The nanobody covered a surface made mostly of loops, edged by short helical stretches, on a fibrinogen C-terminal domain-containing protein from the oyster Crassostrea gigas. Aromatic side chains lay there among acidic and basic ones.

Target sequence: MVFTGNDMLHRLTSLKPQELRVDMERFNGEKAYAVYSRFSVGDEASKYKLEVQGNSGNAGDSLDYNNNMKFSTRDQDNDRWDSSNCAVKYRSAGWFNDCYHANPNGEYADSEKTGGKYIYWYHWKNSVISLKSIQLMIRPRA

Starting nanobody (VHH) sequence: QVQLVESGGGLVQAEGSLRLSCLVSGDVLHLFPIGWYRQAPGKQREFVARIDMFGDTEYADSVRGRFTISKDNSKKTLYLQMGSLQPEDTAVYYCRLNGYRPYWGQGTQVTVSS

Predicted complex (target, then binder):
């Protein structure tokens, strides 16, 4: 299931260069975005390694910490947390370091909350307060 | 580049206490997990304790209840309060920050006499 989605991402990003755009909104109505002019996902042999480069926008770069990381699941620990597993702690899967500065697949909160499990983007205002929304979109570069 | 400088080691009697410090260069202490490892003579380096950016702590079983990790982001300093020290705690203690890559300090010697 998770790996099925990563196979699709690998195929799309290997056939033609892709741009990643991340749009986000706080509960107070403020909005921000980040763009990565290069986004790719490696094949299964690479453990679906993440590449993100060319950051721009006004939300800052909260994916750099996870650049070049392998994909981790509860059953396959590829993160940089020597004594534990980010995917187990946060009940998710992702390209984890130890663990991340953005959690776009985190637990949704219906008001401002703090915690590593919630959806946040740290470098926007140096904040771990949960977001009202986040949307990740890819498109081919011309 | 991130630099880590440990201090506070020394000689202490069994059942005594010490507080170790790790000064972190740069404004990065709030962004990354940081912790302590130790290496006794003839042994592999082993995990002691860590604290993450949210303040969540983790301890090795051998030190749980005796050691307390904390940090002060404004002073850019990580602490390890070591209590009820035993000769088996004798080791070089290293600070490690899990940034974009692992960063290590040079270590500080702790010696617990019986």
């Amino acid at each position: 299931m998770v790996f099925t989605g990563n196979d699709m991402l690998h195929r799309l990003t290997s056939l033609k260069p892709q741009e990643l755009r991340v749009d986000m909104e706080r509960f107070n109505g403020e909005k921000a975005y980040a763009v990565y002019s290069r986004f790719s996902v490696g094949d299964e042999a690479s453990k679906y390694k993440l590449e993100v480069q060319g950051n721009s926008g006004n939300a800052g770069d909260s994916l750099d910490y996870n650049n070049n990381m392998k994909f981790s699941t509860r059953d396959q620990d590829n993160d940089r947390w020597d004594s534990s597993n980010c995917a187990v702690k946060y009940r998710s899967a992702g390209w984890f370091n130890d663990c991340y500065h953005a959690n776009p697949n985190g637990e949704y909160a219906d008001s401002e909350k703090t915690g590593g499990k919630y959806i946040y983007w740290y470098h926007w205002k140096n904040s771990v307060i949960s977001l009202k929304s986040i949307q990740l979109m890819i498109r081919p570069r011309a | 580049q991130v630099q880590l400088v440990e201090s506070g080691g020394g000689l202490v009697q069994a059942e005594g206490s010490l507080r170790l410090s790790c000064l972190v260069s740069g404004d990065v202490l709030h962004l990354f997990p940081i912790g302590w490892y130790r290496q006794a003579p003839g042994k592999q380096r082993e995990f002691v304790a860590r604290i993450d950016m949210f303040g969540d702590t983790e301890y090795a079983d051998s030190v749980r209840g005796r050691f307390t990790i904390s940090k002060d982001n404004s002073k850019k300093t990580l602490y390890l309060q070591m209590g009820s020290l035993q000769p088996e705690d004798t080791a070089v203690y290293y600070c490690r920050l899990n940034g974009y890559r692992p960063y290590w300090g040079q270590g500080t010697q702790v010696t617990v006499s019986s």

All structures and outcomes described here were computed, with each design judged at its modelled interface, and none was measured. Residues are numbered sequentially along each chain, without an antibody numbering scheme.

In the starting model, CDR1 lay against target Y65, D98, H101 and Y122. CDR2 reached from target W81 and K89 to a patch around G116 and Y120, while CDR3 met target D64, Y65, R80, D82 and D98. Each variant was made from, and compared with, the best design up to that point, called the reference.

The double mutation P33→F/R50→K was predicted to diminish binding sharply. In the reference, P33 of CDR1 rested against target D98, while R50 of CDR2 formed a salt bridge with the same aspartate and lay against target W81. The variant could not be placed reliably on the target. A bulky ring may have crowded D98, and lysine lacks the flat guanidinium group of arginine, but the two effects could not be separated.

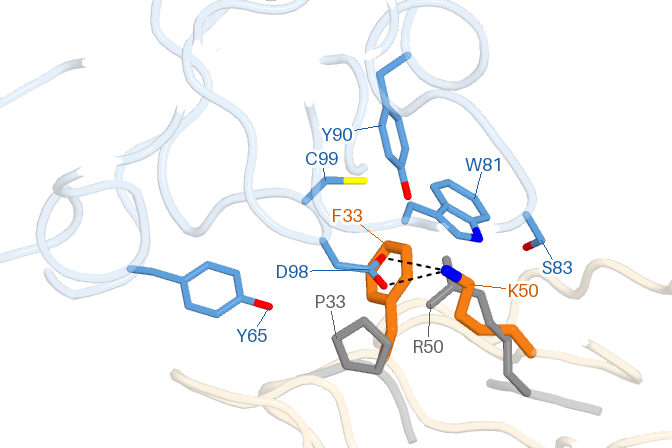
P33→F/R50→K near target Y65, W81 and D98, with old side chains in gray, new ones in orange and target residues in blue. Throughout, dashed lines are the polar contacts of just the one model drawn; a bond that most other predictions lack is treated as absent in the text.

F54→R, in CDR2, was expected to reduce affinity. The phenylalanine had covered target G115, G116, Y120 and V128, and with arginine no dependable pose emerged. Exposed glycine backbone, a tyrosine ring and a valine offer little to offset a positive charge, which probably made this patch a poor home for arginine.

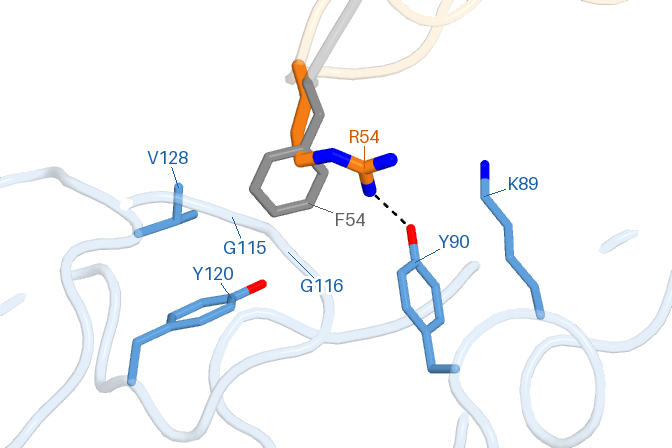
F54→R beside target G115, G116, Y120 and V128.

With E58→D, the modelled interface was of about the same quality. The CDR2 glutamate had hydrogen-bonded to target W81 and S83, whereas the shorter aspartate only grazed target W81 and K89. Those bonds therefore appeared dispensable, and E58 was retained.

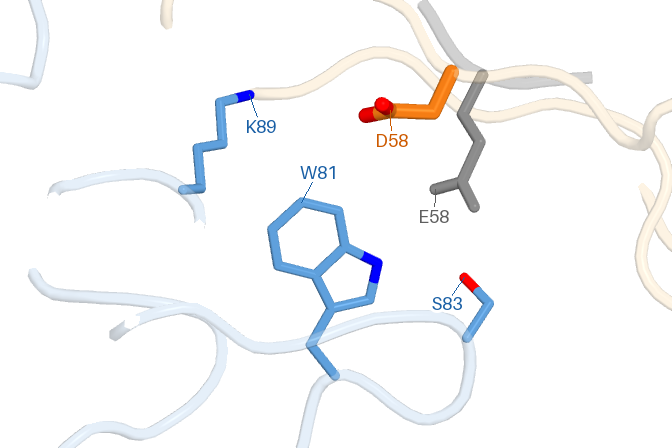
E58→D with target W81, S83 and K89.

P33→L caused the modelled interface to deteriorate severely. The proline's contact with target D98 had no clear replacement, because the complex could no longer be modelled with confidence. Both larger residues tried here accompanied a loss of the pose, suggesting that the site needed proline's compactness or its restraint on the backbone. The earlier pair could thus have failed without any contribution from R50→K.

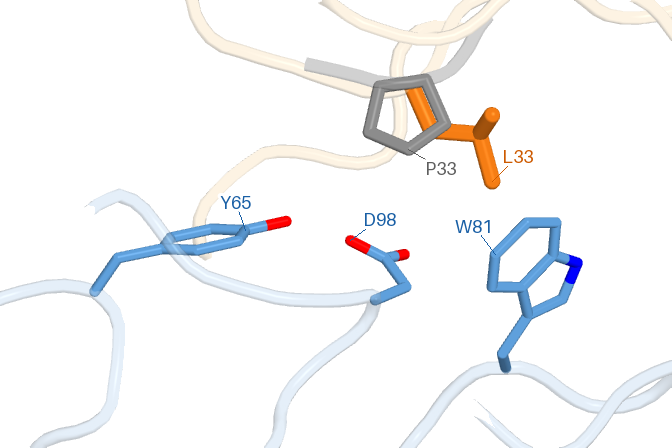
P33→L near target Y65, W81 and D98.

F32→M was predicted to boost binding, and this variant became the reference. The CDR1 phenylalanine had touched target Y65 and H101, while methionine kept only Y65. Elsewhere, the backbone of binder G99 gained a hydrogen bond to target N97, and binder M53 lost contact with target Y122. A flexible, unbranched side chain may have let the neighboring loops settle more comfortably than a rigid ring did.

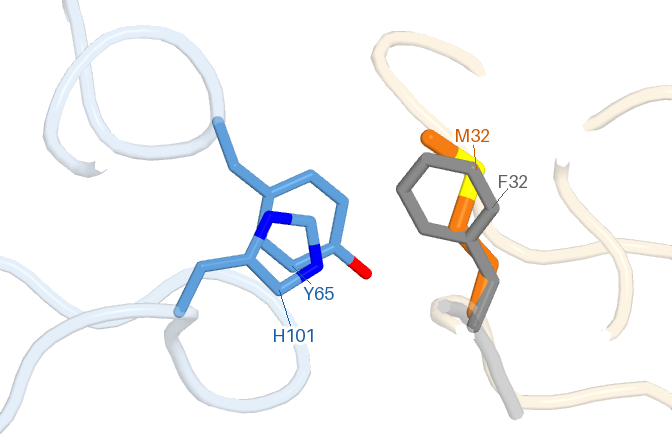
F32→M with target Y65 and H101.

Predicted binding was essentially unchanged by H30→R. In the current reference, this CDR1 histidine only brushed target Y122. Arginine lay more fully against the ring, but the bond from binder G99 to target N97 disappeared. The gain and loss may have cancelled, and H30 was kept.

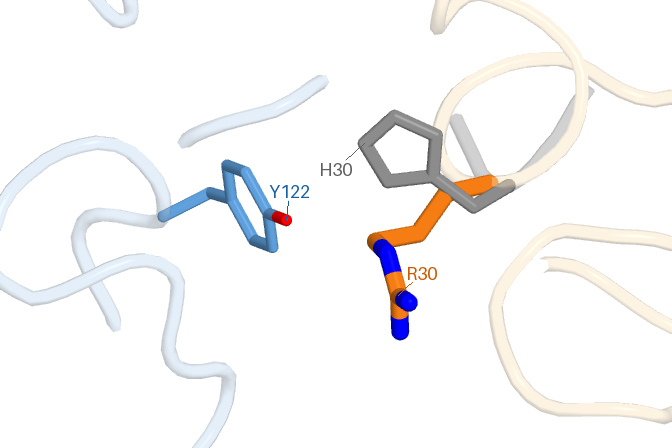
H30→R beside target Y122.

F54→H was expected to enhance affinity and was carried forward alongside M32. Phenylalanine had spanned target G115, G116, Y120 and V128, whereas histidine lay against G116 and Y120 and hydrogen-bonded to the latter. Binder M53 also regained target Y122, while binder N98 packed less closely against target D98. Unlike arginine, histidine preserved a compact, largely uncharged ring, and its polar nitrogens plausibly suited the tyrosine hydroxyl.

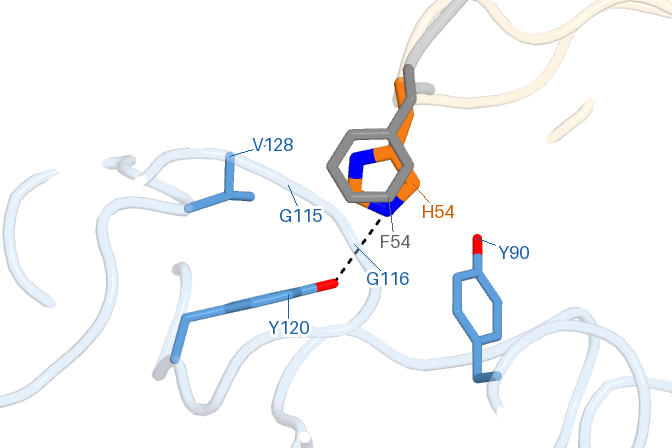
F54→H among target G115, G116, Y120 and V128.

The modelled interface deteriorated with R96→N. This CDR3 arginine had formed a salt bridge with target D82, although it also sat near the positive charge of target R80. The short, neutral asparagine made no lasting contact with the target. The attraction to D82 apparently outweighed any repulsion from R80.

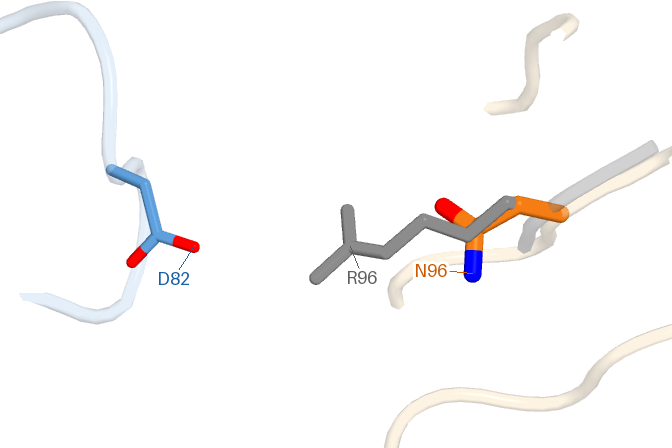
R96→N with target D82.

For H30→L/D52→G, a large drop in affinity was predicted. H30, which now packed against target Y122, gave way to a leucine that scarcely reached it, and glycine removed the salt bridge from CDR2 D52 to target K89. New packing of binder H54 on target V128 and binder N98 on target D98 did not compensate. Since position 30 had tolerated arginine, the lost salt bridge or a loosened CDR2 was the likelier cause, although neither mutation was examined alone.

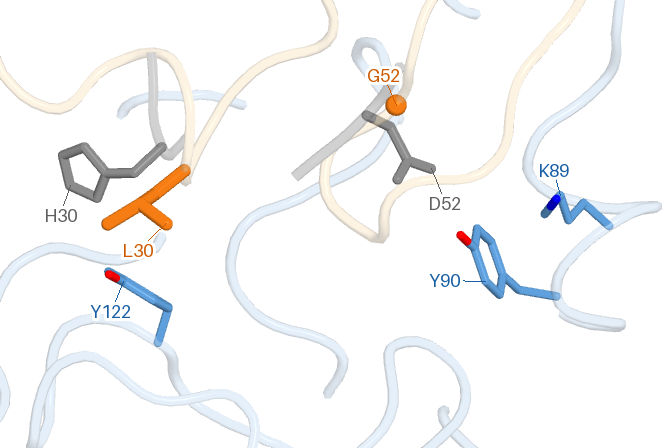
H30→L/D52→G with target K89, Y90 and Y122.

L31→F was predicted to diminish binding. The CDR1 leucine had nestled against target H101, Y122 and H123, with its backbone hydrogen-bonded to H101. Phenylalanine preserved these interactions except for the one with H123. Although binder H30 gained a hydrogen bond to target Y122 and binder H54 reached target V128, the branched leucine seemed to fit this aromatic cluster better than a broad ring.

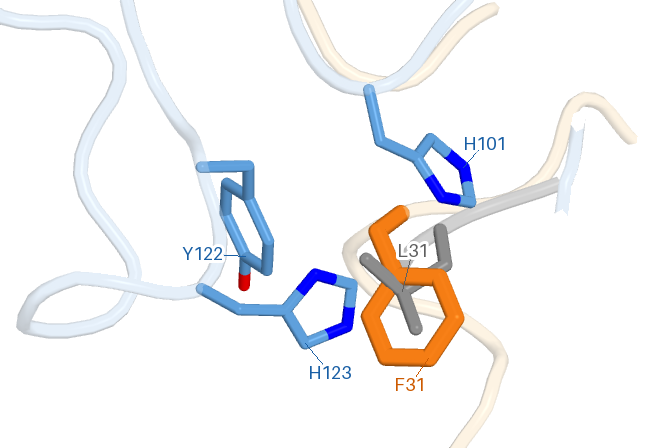
L31→F against target H101, Y122 and H123.

The modelled interface improved with Y100→W/P102→S, and both CDR3 mutations entered the reference. Binder Y100 had hydrogen-bonded to target D64 and packed against target D64 and Y65, while tryptophan retained only the hydrogen bond. At position 102, proline and serine alike were at the margin of target R80. These contacts did not explain the gain, and neither mutation could be credited alone.

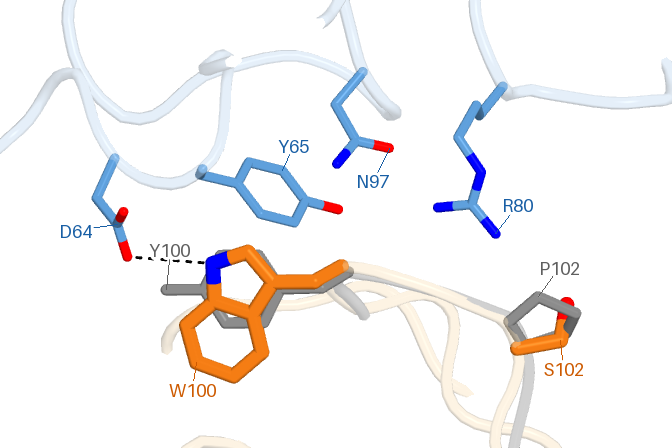
Y100→W/P102→S near target D64, Y65, R80 and N97.

The reversion M32→F was expected to reduce affinity. Phenylalanine added target H101 to the Y65 contact that methionine made, but binder L31 lost target H123 and binder G99 lost its bond to target N97. Methionine was thus favored in two backgrounds, probably because the ring made its extra contact at the expense of its neighbors.

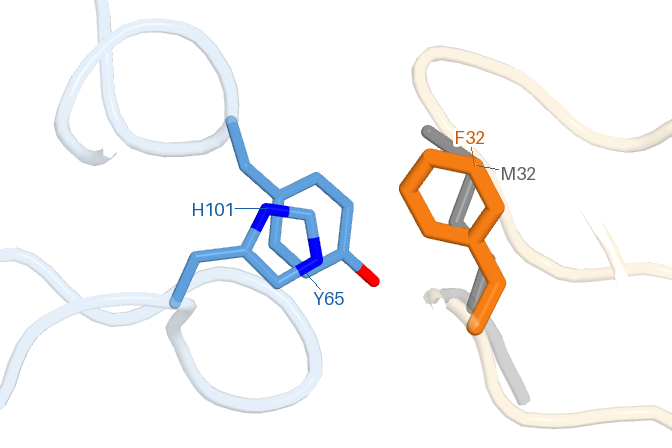
M32→F with target Y65 and H101.

N98→S was predicted to diminish binding greatly. This CDR3 asparagine had hydrogen-bonded to target R80, including its backbone, and to target D98, against which it also packed. Its own backbone bonded to target Y65. Serine kept only faint contact with Y65 and D98. Binder W100 gained packing on target Y65 and H101, but binder L31 and M32 lost target H123 and Y65, respectively. An amide can donate and accept hydrogen bonds at a reach that serine lacks, and it probably anchored the surrounding loops.

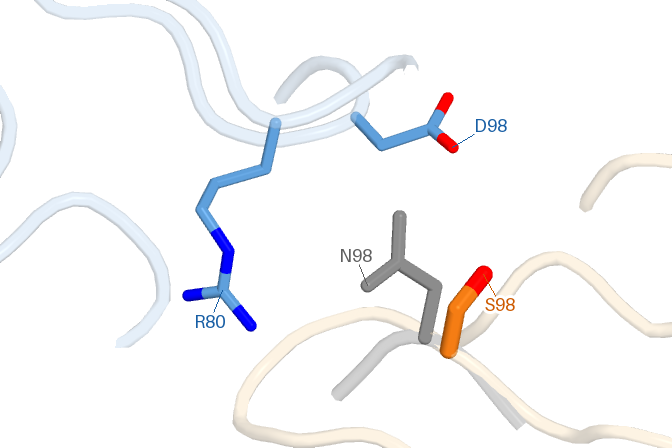
N98→S with target R80 and D98.

With V28→P/R101→E, the modelled interface deteriorated. Neither residue at CDR1 position 28 engaged the target steadily, and binder position 101 in CDR3 remained peripheral to target R80 despite the reversed charge. Binder W100 gained contacts with target D64, and binder S102 bonded to target R80. However, binder H30, L31 and M53 lost target Y122, H123 and H101, respectively. Proline may have distorted CDR1, though an effect of the glutamate could not be excluded.

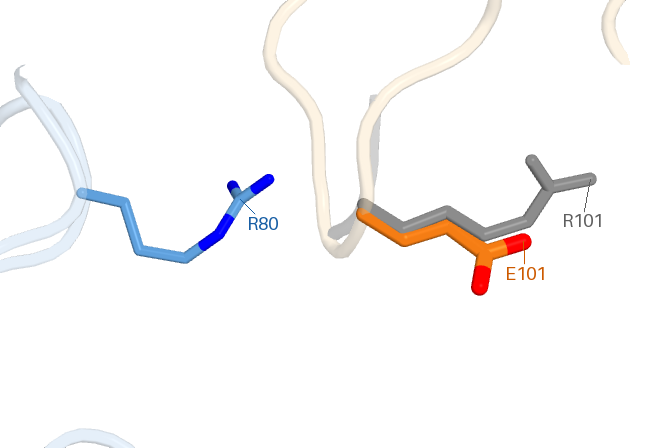
R101→E near target R80.

S102→A left the expected affinity much as it was. Both side chains only skirted target R80, suggesting that the serine hydroxyl contributed little, and S102 was retained.

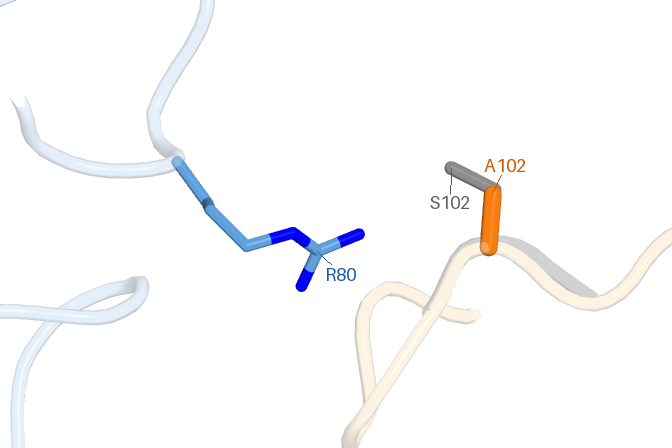
S102→A near target R80.

The best design overall carried F32→M/F54→H/Y100→W/P102→S. Its interface was modelled with confidence, and its predicted binding was far better than that of the starting nanobody.

Final nanobody sequence: QVQLVESGGGLVQAEGSLRLSCLVSGDVLHLMPIGWYRQAPGKQREFVARIDMHGDTEYADSVRGRFTISKDNSKKTLYLQMGSLQPEDTAVYYCRLNGWRSYWGQGTQVTVSS

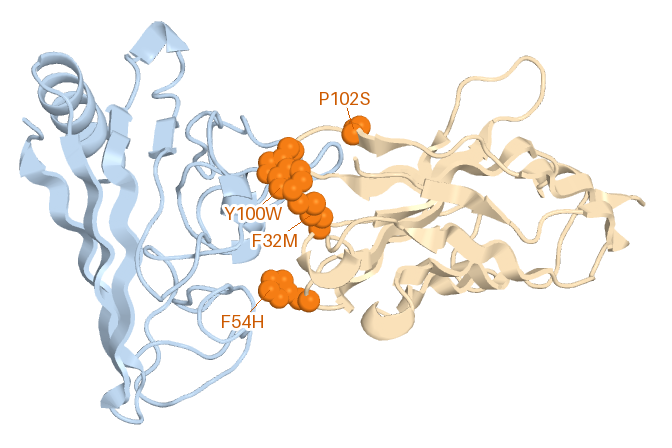
The whole final complex, with the target in pale blue, the binder in pale orange and side chains that differ from the start as orange spheres.

Taken together, the predictions favored a polar core, with an amide at binder position 98 bridging target R80 and D98, and an arginine at 96 paired with target D82. The best model also kept binder R50 against target W81 and D98, and binder D52 and D56 paired with target K89, although these were not tested individually. Around this core, the favored side chains were modest in size: proline at 33 beside target D98, leucine at 31 among target H101, Y122 and H123, and methionine at 32 on target Y65. At binder position 54, a small polar ring was preferred against target G116, Y120 and V128, though its hydrogen bond to Y120 did not persist in the final model. Tryptophan at 100, bonded to target D64, was favored in combination with serine at 102. Binder positions 30, 58 and 102 each tolerated the single substitution tried there. The predictions argued against added bulk at binder positions 31 to 33, arginine at 54, and shortening the side chains at 96 or 98, and more tentatively against removing the acid at 52.